A tyrosine on a helix, close to a β-strand that can pair with a partner's backbone, marks this site on a bacterial universal stress protein. The binder is a 71-residue minibinder. All structures and binding outcomes here come from a predictive model, and none has been measured.

Target sequence: MTLQYKRILVAIDGSKEADWAFKKSLEIAKRNEAALNLIYVVDTRSYSAMTKSVPDPEDRIFDHGKELLNNYKKDALASGISSVHVYAVPGSPEKVISRDYAKRLDIDLIVCGAQGLNAVEQYILGSVSQHIVSSSPCDVLVVRREQKTEE

Starting binder: SAEEVLRALLERMDGPMSFEQKVRLILEAARSASPEERRIYEDFFDVILIGKGGEITAEHLARALDIILSR

Modelled complex:
């Protein structure tokens, strides 16, 4: 095995695609003895139109994101990953992940989901993943489907 | 084996070839594969490794294969 990655950043958004990305990142982190960094970005552009009519919707979203990250952190530690960090941050996902945290944490691999597209669109990235890829300072692994190797 | 076939195909991807063209070449090889080997091809298509600046090179494809094979 050629050791390739030491610091991995995983984009978490609660989707099944992000869950698949997390599971793949566990395999990679174990084999590379890499630090695993999990980030949940609250996209303030998506929520601004909704905030007028609901009390503290941003706080609820942050709380759910923190809970989701904590659950993933527990899973990663249970799998034997020794260095796991979590980040819940407001902002635009592509700026926060690829332009800020990837550089700040000296990330050498970003892992993200491709969002659930049909079979014809397997080779087409979602808008967030495409922006991450185009602005990333490092390699990006896009996970498109659940890996069946767990069986 | 599917690994040997994939690595041979990646070596033949010398010169300019779009991601779609690379995928089609590998899909053609997968159609004649045994059921066990077909799983390796399916796993290979379930991840995409992309380099800095959005480039997908033959080296990135080979590294993706190593990731799938847990190497």
């Amino acid at each position: 095995m050629t050791l390739q990655y030491k610091r991995i950043l995983v984009a978490i958004d609660g989707s099944k695609e992000a869950d698949w990305a997390f599971k793949k990142s566990l395999e990679i982190a174990k084999r590379n003895e890499a630090a695993l960094n999990l980030i949940y970005v609250v996209d303030t552009r998506s929520y601004s139109a909704m905030t007028k009519s609901v009390p503290d919707p941003e706080d609820r979203i942050f709380d759910h994101g923190k809970e989701l990250l904590n659950n993933y952190k527990k899973d990663a530690l249970a799998s034997g990953i020794s260095s796991v960090h979590v980040y819940a941050v407001p902002g635009s996902p592509e700026k926060v992940i690829s332009r800020d945290y990837a550089k700040r944490l000296d990330i050498d691999l970003i892992v993200c989901g491709a969002q659930g597209l049909n079979a014809v669109e397997q080779y087409i990235l979602g808008s967030v993943s495409q922006h991450i890829v185009s602005s990333s300072p490092c390699d990006v692994l896009v996970v498109r489907r659940e890996q069946k190797t767990e069986e | 084996s599917a690994e040997e076939v994939l690595r041979a195909l990646l070596e033949r991807m010398d010169g300019p070839m779009s991601f779609e063209q690379k995928v089609r070449l590998i899909l053609e090889a997968a159609r004649s594969a045994s059921p066990e080997e077909r799983r390796i091809y399916e796993d290979f298509f379930d991840v995409i490794l992309i380099g800095k600046g959005g480039e997908i090179t033959a080296e990135h494809l080979a590294r993706a294969l190593d990731i799938i094979l847990s190497r």

At the start, the binder's only strand, residues 47–50, runs alongside target V140–V142, with backbone hydrogen bonds from binder D46, I48 and I50. The binder's second helix meets the tyrosine, target Y123, and its fourth lies against target I28, R31 and D139. Each mutant is made from the working design, the best so far, and compared with it. Mutations are always in the binder.

L49→P replaces a strand leucine that rests on target L141. The mutant comes out behind in the prediction, and the model cannot place it with confidence. Proline lacks a backbone NH and restricts the chain, which probably distorts the strand.

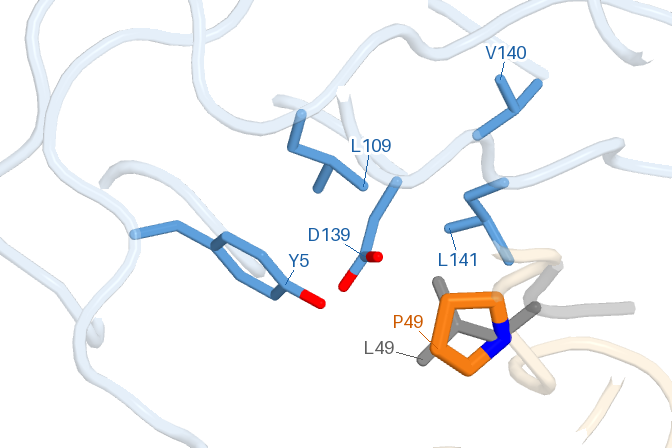
L49→P near target Y5, D139 and L141, with the old side chain gray, the new one orange and target residues blue. Dashes in these pictures mark polar contacts in a single prediction; some don't hold up in repeat predictions, and the text doesn't count them.

G51→R changes a loop glycine just past the strand, grazing target C138 and D139. This falls behind in the prediction. No reliable complex emerges, so any salt bridge to D139 is unconfirmed; the loop may need glycine's small size or flexibility.

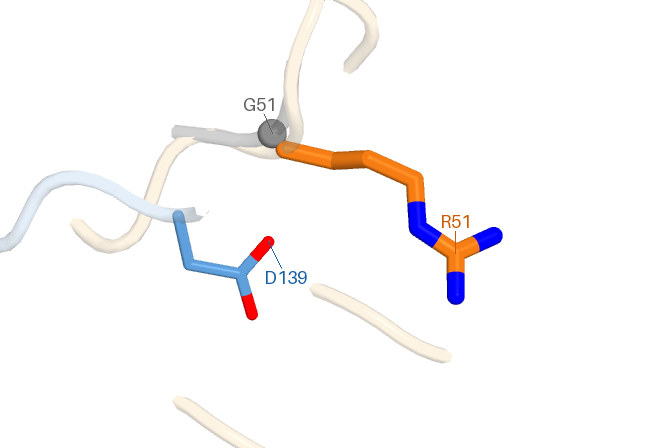
G51→R beside target D139.

L49→V returns to the leucine against target L141. It comes out ahead in the prediction and becomes the working design. Valine lies against target D139, and binder F45 reaches target Y123, although binder V47 loses target L141 and V143. Branching at the β-carbon suits strands, which may explain the gain.

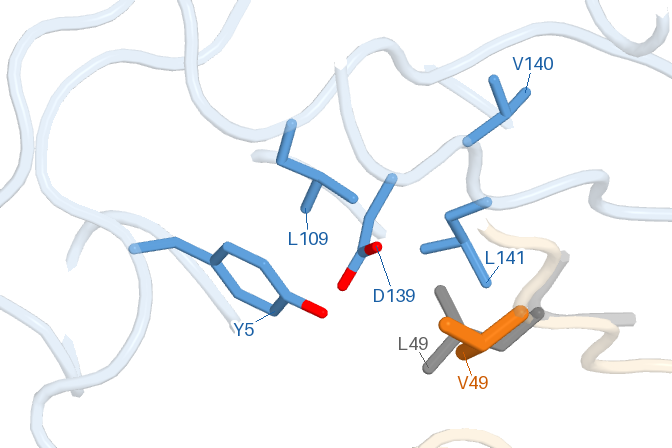
L49→V with target Y5, D139, V140 and L141.

D46→E/R63→Y alters two charged residues. In the third helix, D46 bonds to the backbone of target R144 and forms a salt bridge with R145; in the fourth, R63 touches target Y5 and pairs with D139. The prediction puts the mutant behind, without a dependable placement. Tyrosine cannot keep the salt bridge, but either mutation could be responsible.

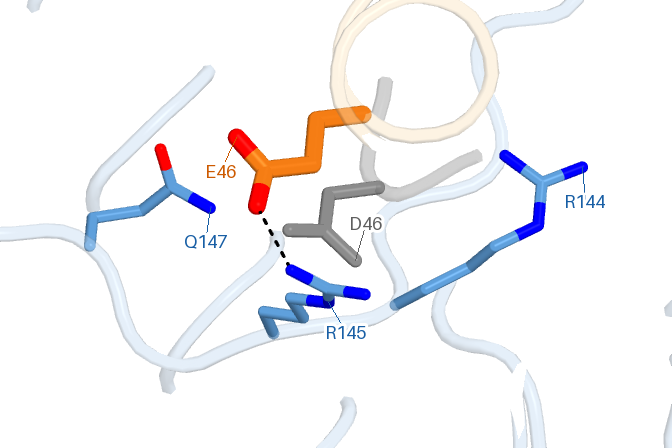
D46→E near target R144, R145 and Q147.

F19→Y/F45→L changes two phenylalanines touching target Y123. F19, in the second helix, also meets target L125, and F45, in the third, makes a backbone hydrogen bond to target R144. The pair comes out far ahead in the prediction and is carried forward. Those contacts persist, Y19 adds a hydrogen bond to the Y123 backbone, and binder D46 gains a salt bridge with R144. The added hydroxyl or leucine's fit could account for the gain.

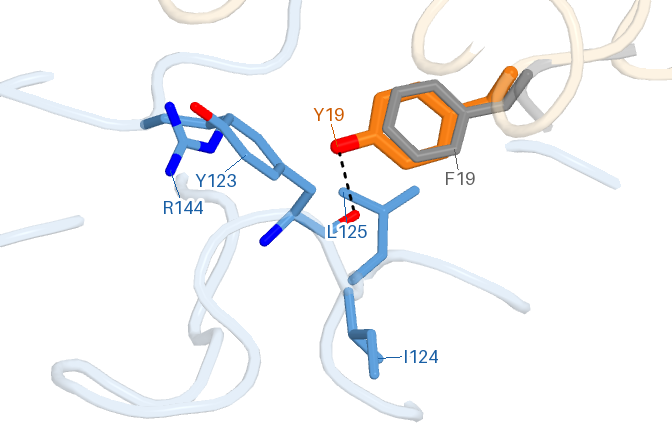
F19→Y among target Y123, I124, L125 and R144.

L45→E puts an acid in place of the new leucine against target Y123. The result is far behind in the prediction. Glutamate forms salt bridges with target R144 and R145 but leaves Y123, and binder Y19 loses its hydrogen bond. Nonpolar contact with the tyrosine appears to be worth more than these charge pairs.

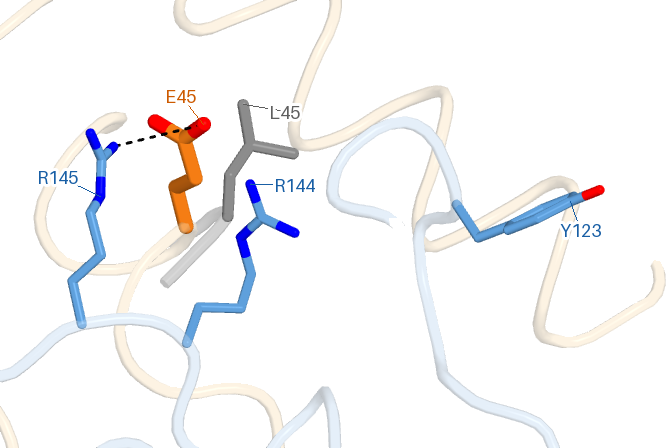
L45→E with target Y123, R144 and R145.

L45→F/R71→Q restores phenylalanine at that Y123 contact and replaces the terminal arginine, which only brushes target E27 and Q147–T149. This mutant comes out behind in the prediction. F45 still touches Y123, while Q71 hydrogen-bonds to target K24 and Q147. Leucine may fit better at 45, though the two effects cannot be separated.

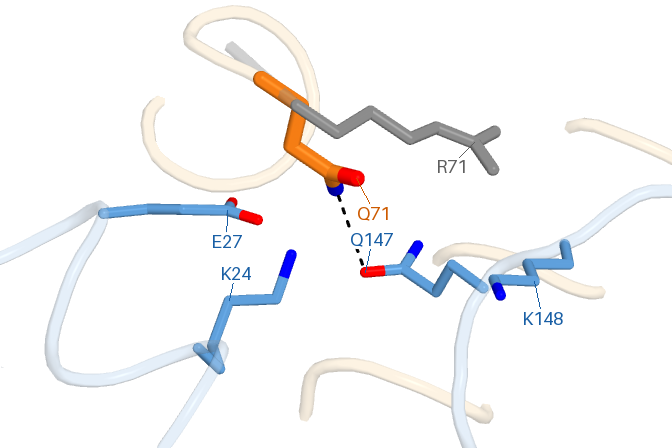
R71→Q near target K24, E27, Q147 and K148.

I50→Y/H60→R changes a strand residue that touches target V133 and pairs with V140, along with a fourth-helix histidine hydrogen-bonded to target D139. The prediction leaves it far behind, with no trustworthy binding position. Both replacements are larger, and either might crowd the interface.

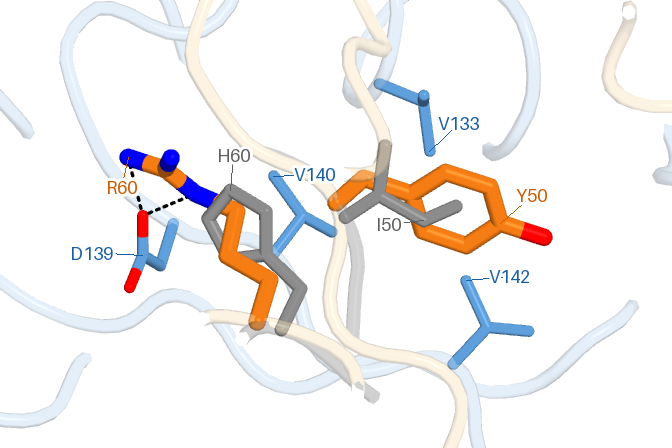
I50→Y/H60→R with target V133, D139, V140 and V142.

A29→L enlarges a second-helix residue with no consistent target contact. It comes out ahead in the prediction and joins the working design. Leucine also stays off the target, but binder V47 regains target L141. Better packing within the binder is possible; the contacts do not establish a cause.

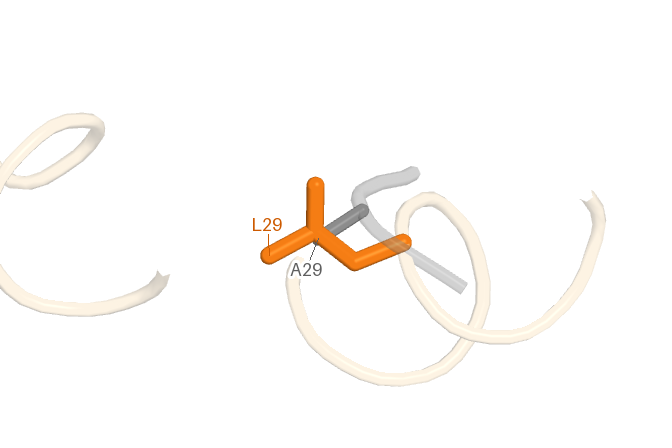
A29→L, with no target residue close enough to draw.

D46→E, now alone, lengthens the aspartate that touches target R145 and holds R144 through both backbone and charge. In the prediction it lands behind. Only its backbone bond survives, and binder V47 loses target L141. The longer, more flexible side chain seems to sit poorly here despite its unchanged charge.

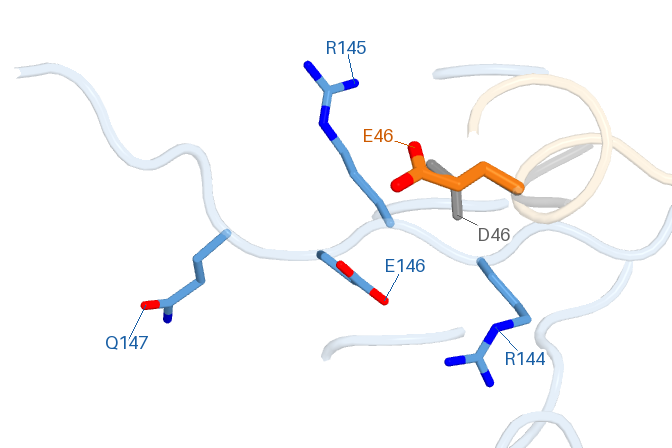
D46→E beside target R144, R145, E146 and Q147.

I48→L exchanges isomers at the strand position paired with the backbone of target V142. The mutant comes out far behind in the prediction. The pairing remains, but binder Y19 loses its hydrogen bond to target Y123. That hardly explains so large a drop; isoleucine's β-branch may help set the strand's shape.

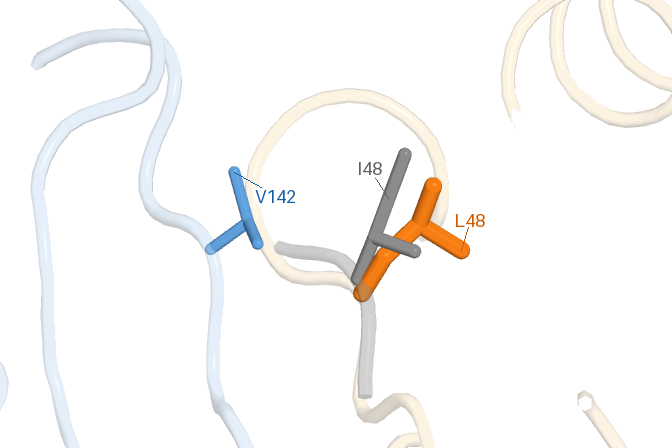
I48→L opposite target V142.

E42→Q removes a charge from a third-helix residue that has no steady partner on the target. The prediction is about level, so the working design stands. Glutamine hydrogen-bonds to target Y123, apparently to little benefit.

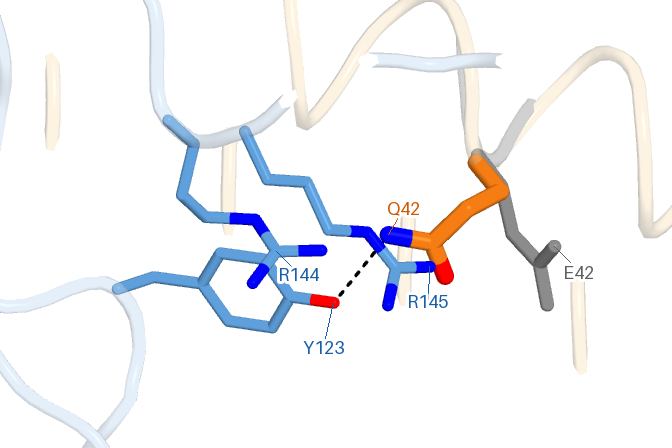
E42→Q near target Y123, R144 and R145.

D46→I makes the aspartate beside target R144 and R145 nonpolar. It finishes roughly even in the prediction and is not kept. Isoleucine retains the backbone bond and lies against target R145 and Q147, while binder I48 picks up R144. Packing seems able to replace the salt bridge, so the acid looks optional.

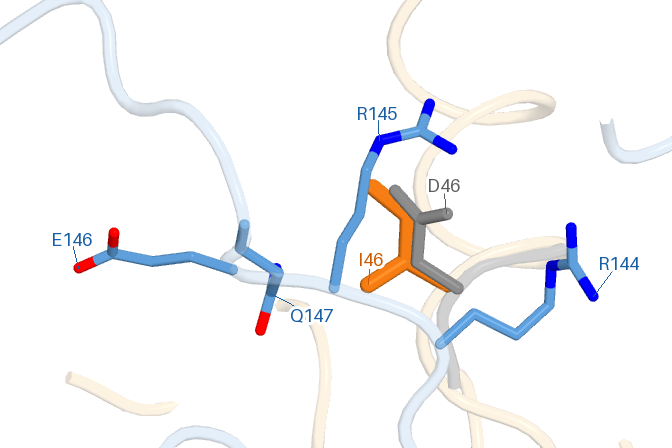
D46→I beside target R144, R145, E146 and Q147.

V49→P/D66→E changes the strand valine on target D139 and a fourth-helix aspartate whose backbone bonds to target R31. Together they come out far behind in the prediction. P49 only skims the target and E66 has no lasting contact. Binder Y19 and L45 lose their hydrogen bond and packing, respectively, with target Y123, and D46 loses its backbone pairing. Proline is the likelier cause, given its earlier result here.

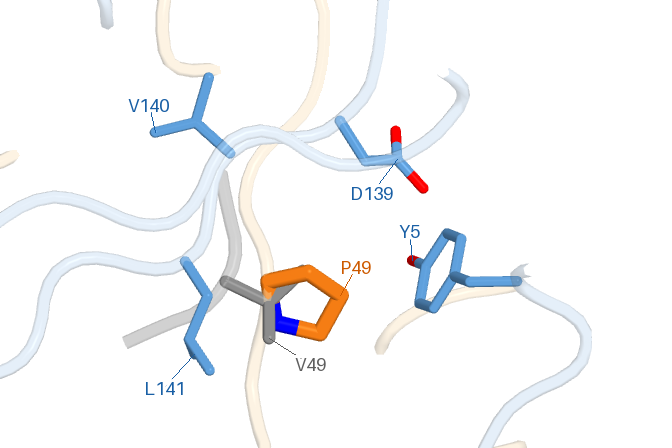
V49→P with target Y5, D139, V140 and L141.

V47→P alters the strand's first residue, which touches target L141 and Q147. The prediction places this mutant far behind. Proline keeps L141, but neighboring D46 loses its backbone-to-backbone bond with target R144, and binder I67 leaves target K24. The ring probably bends the entry to the strand.

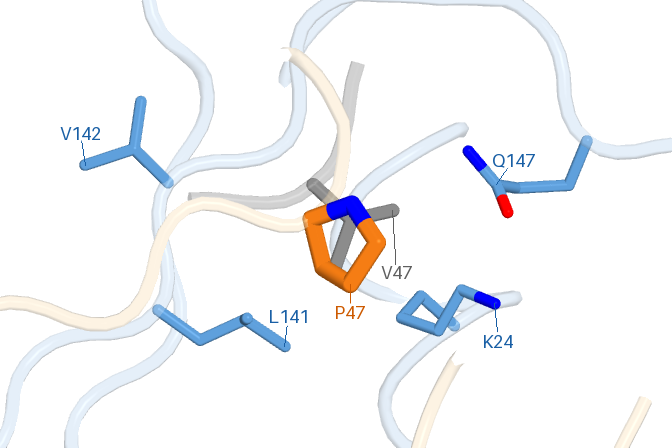
V47→P with target K24, L141, V142 and Q147.

E42→Q/V47→L combines mutations at the glutamate with no steady contact and the valine on target L141 and Q147. It comes out ahead in the prediction and becomes the working design. L47 keeps both contacts and adds target K24 and V143, whereas Q42 merely grazes target R145. Since E42→Q alone changed little, leucine's longer reach is the likely reason.

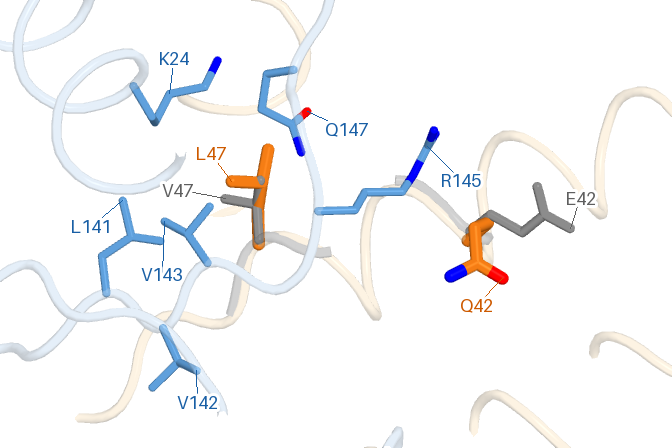
E42→Q/V47→L among target K24, L141, V143, R145 and Q147.

I50→V/E55→L trims the strand residue on target V133 and V140 and replaces a loop glutamate with no regular target contact. The prediction is essentially unchanged, and neither mutation is retained. V50 preserves both interactions, L55 stays clear, and binder Y19 reaches target V142. A smaller β-branched residue seems tolerable at 50.

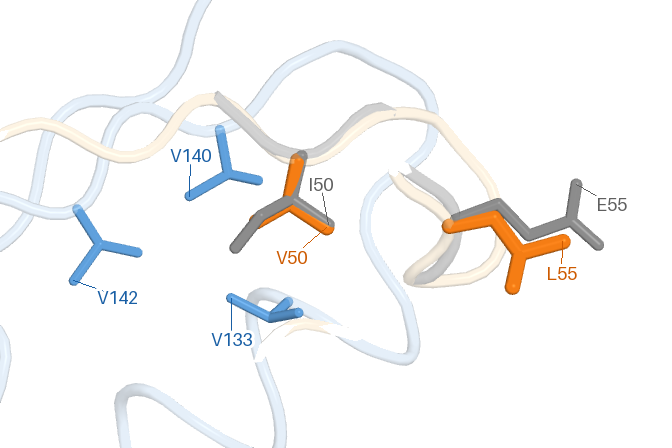
I50→V with target V133, V140 and V142.

L27→Y/I48→L changes a second-helix leucine against target Y123 and the isoleucine paired with target V142. This combination comes out far behind in the prediction. Both contacts remain, and binder R63 adds target L3 and Y5. I48→L alone caused a large drop, so little can be concluded about Y27.

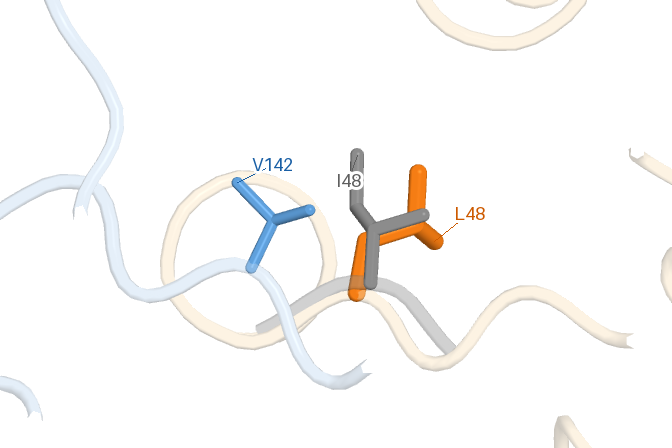
I48→L opposite target V142.

The best design carries F19→Y/A29→L/E42→Q/F45→L/V47→L/L49→V. It comes out far ahead of the start in the prediction, with a confidently modelled interface.

Final binder: SAEEVLRALLERMDGPMSYEQKVRLILELARSASPEERRIYQDFLDLIVIGKGGEITAEHLARALDIILSR

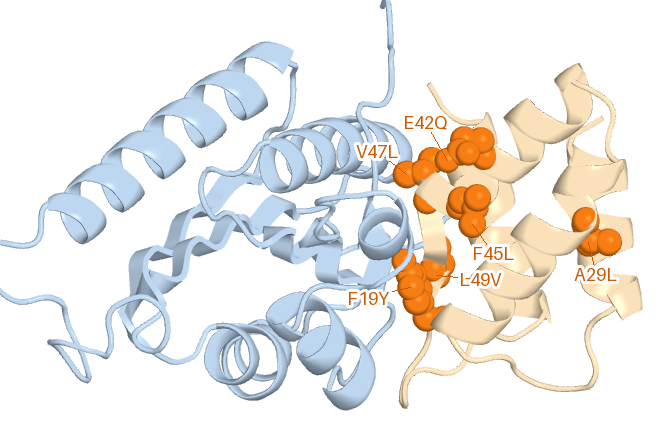
The final complex, with the target pale blue, the binder pale orange and side chains that differ from the start as orange spheres.

The predictions favor a binder that pairs its backbone with target V140, V142 and R144 through positions 50, 48 and 46. The preferred strand has leucine at 47 to reach target L141 and V143, isoleucine at 48, valine at 49, and isoleucine or perhaps valine at 50 against target V133. Aspartate and isoleucine both serve at 46.

Around target Y123 and L125, the predictions favor largely nonpolar cover from binder Y19, V23, L27 and L45, with leucine at 29 helping indirectly. In the fourth helix, H60 and R63 meet target D139 and I67 lies against target I28 and L141, though none was tested alone. The predictions argue against proline in the strand, leucine at 48, arginine at 51, and glutamate at 45 or 46, even with target arginines close by.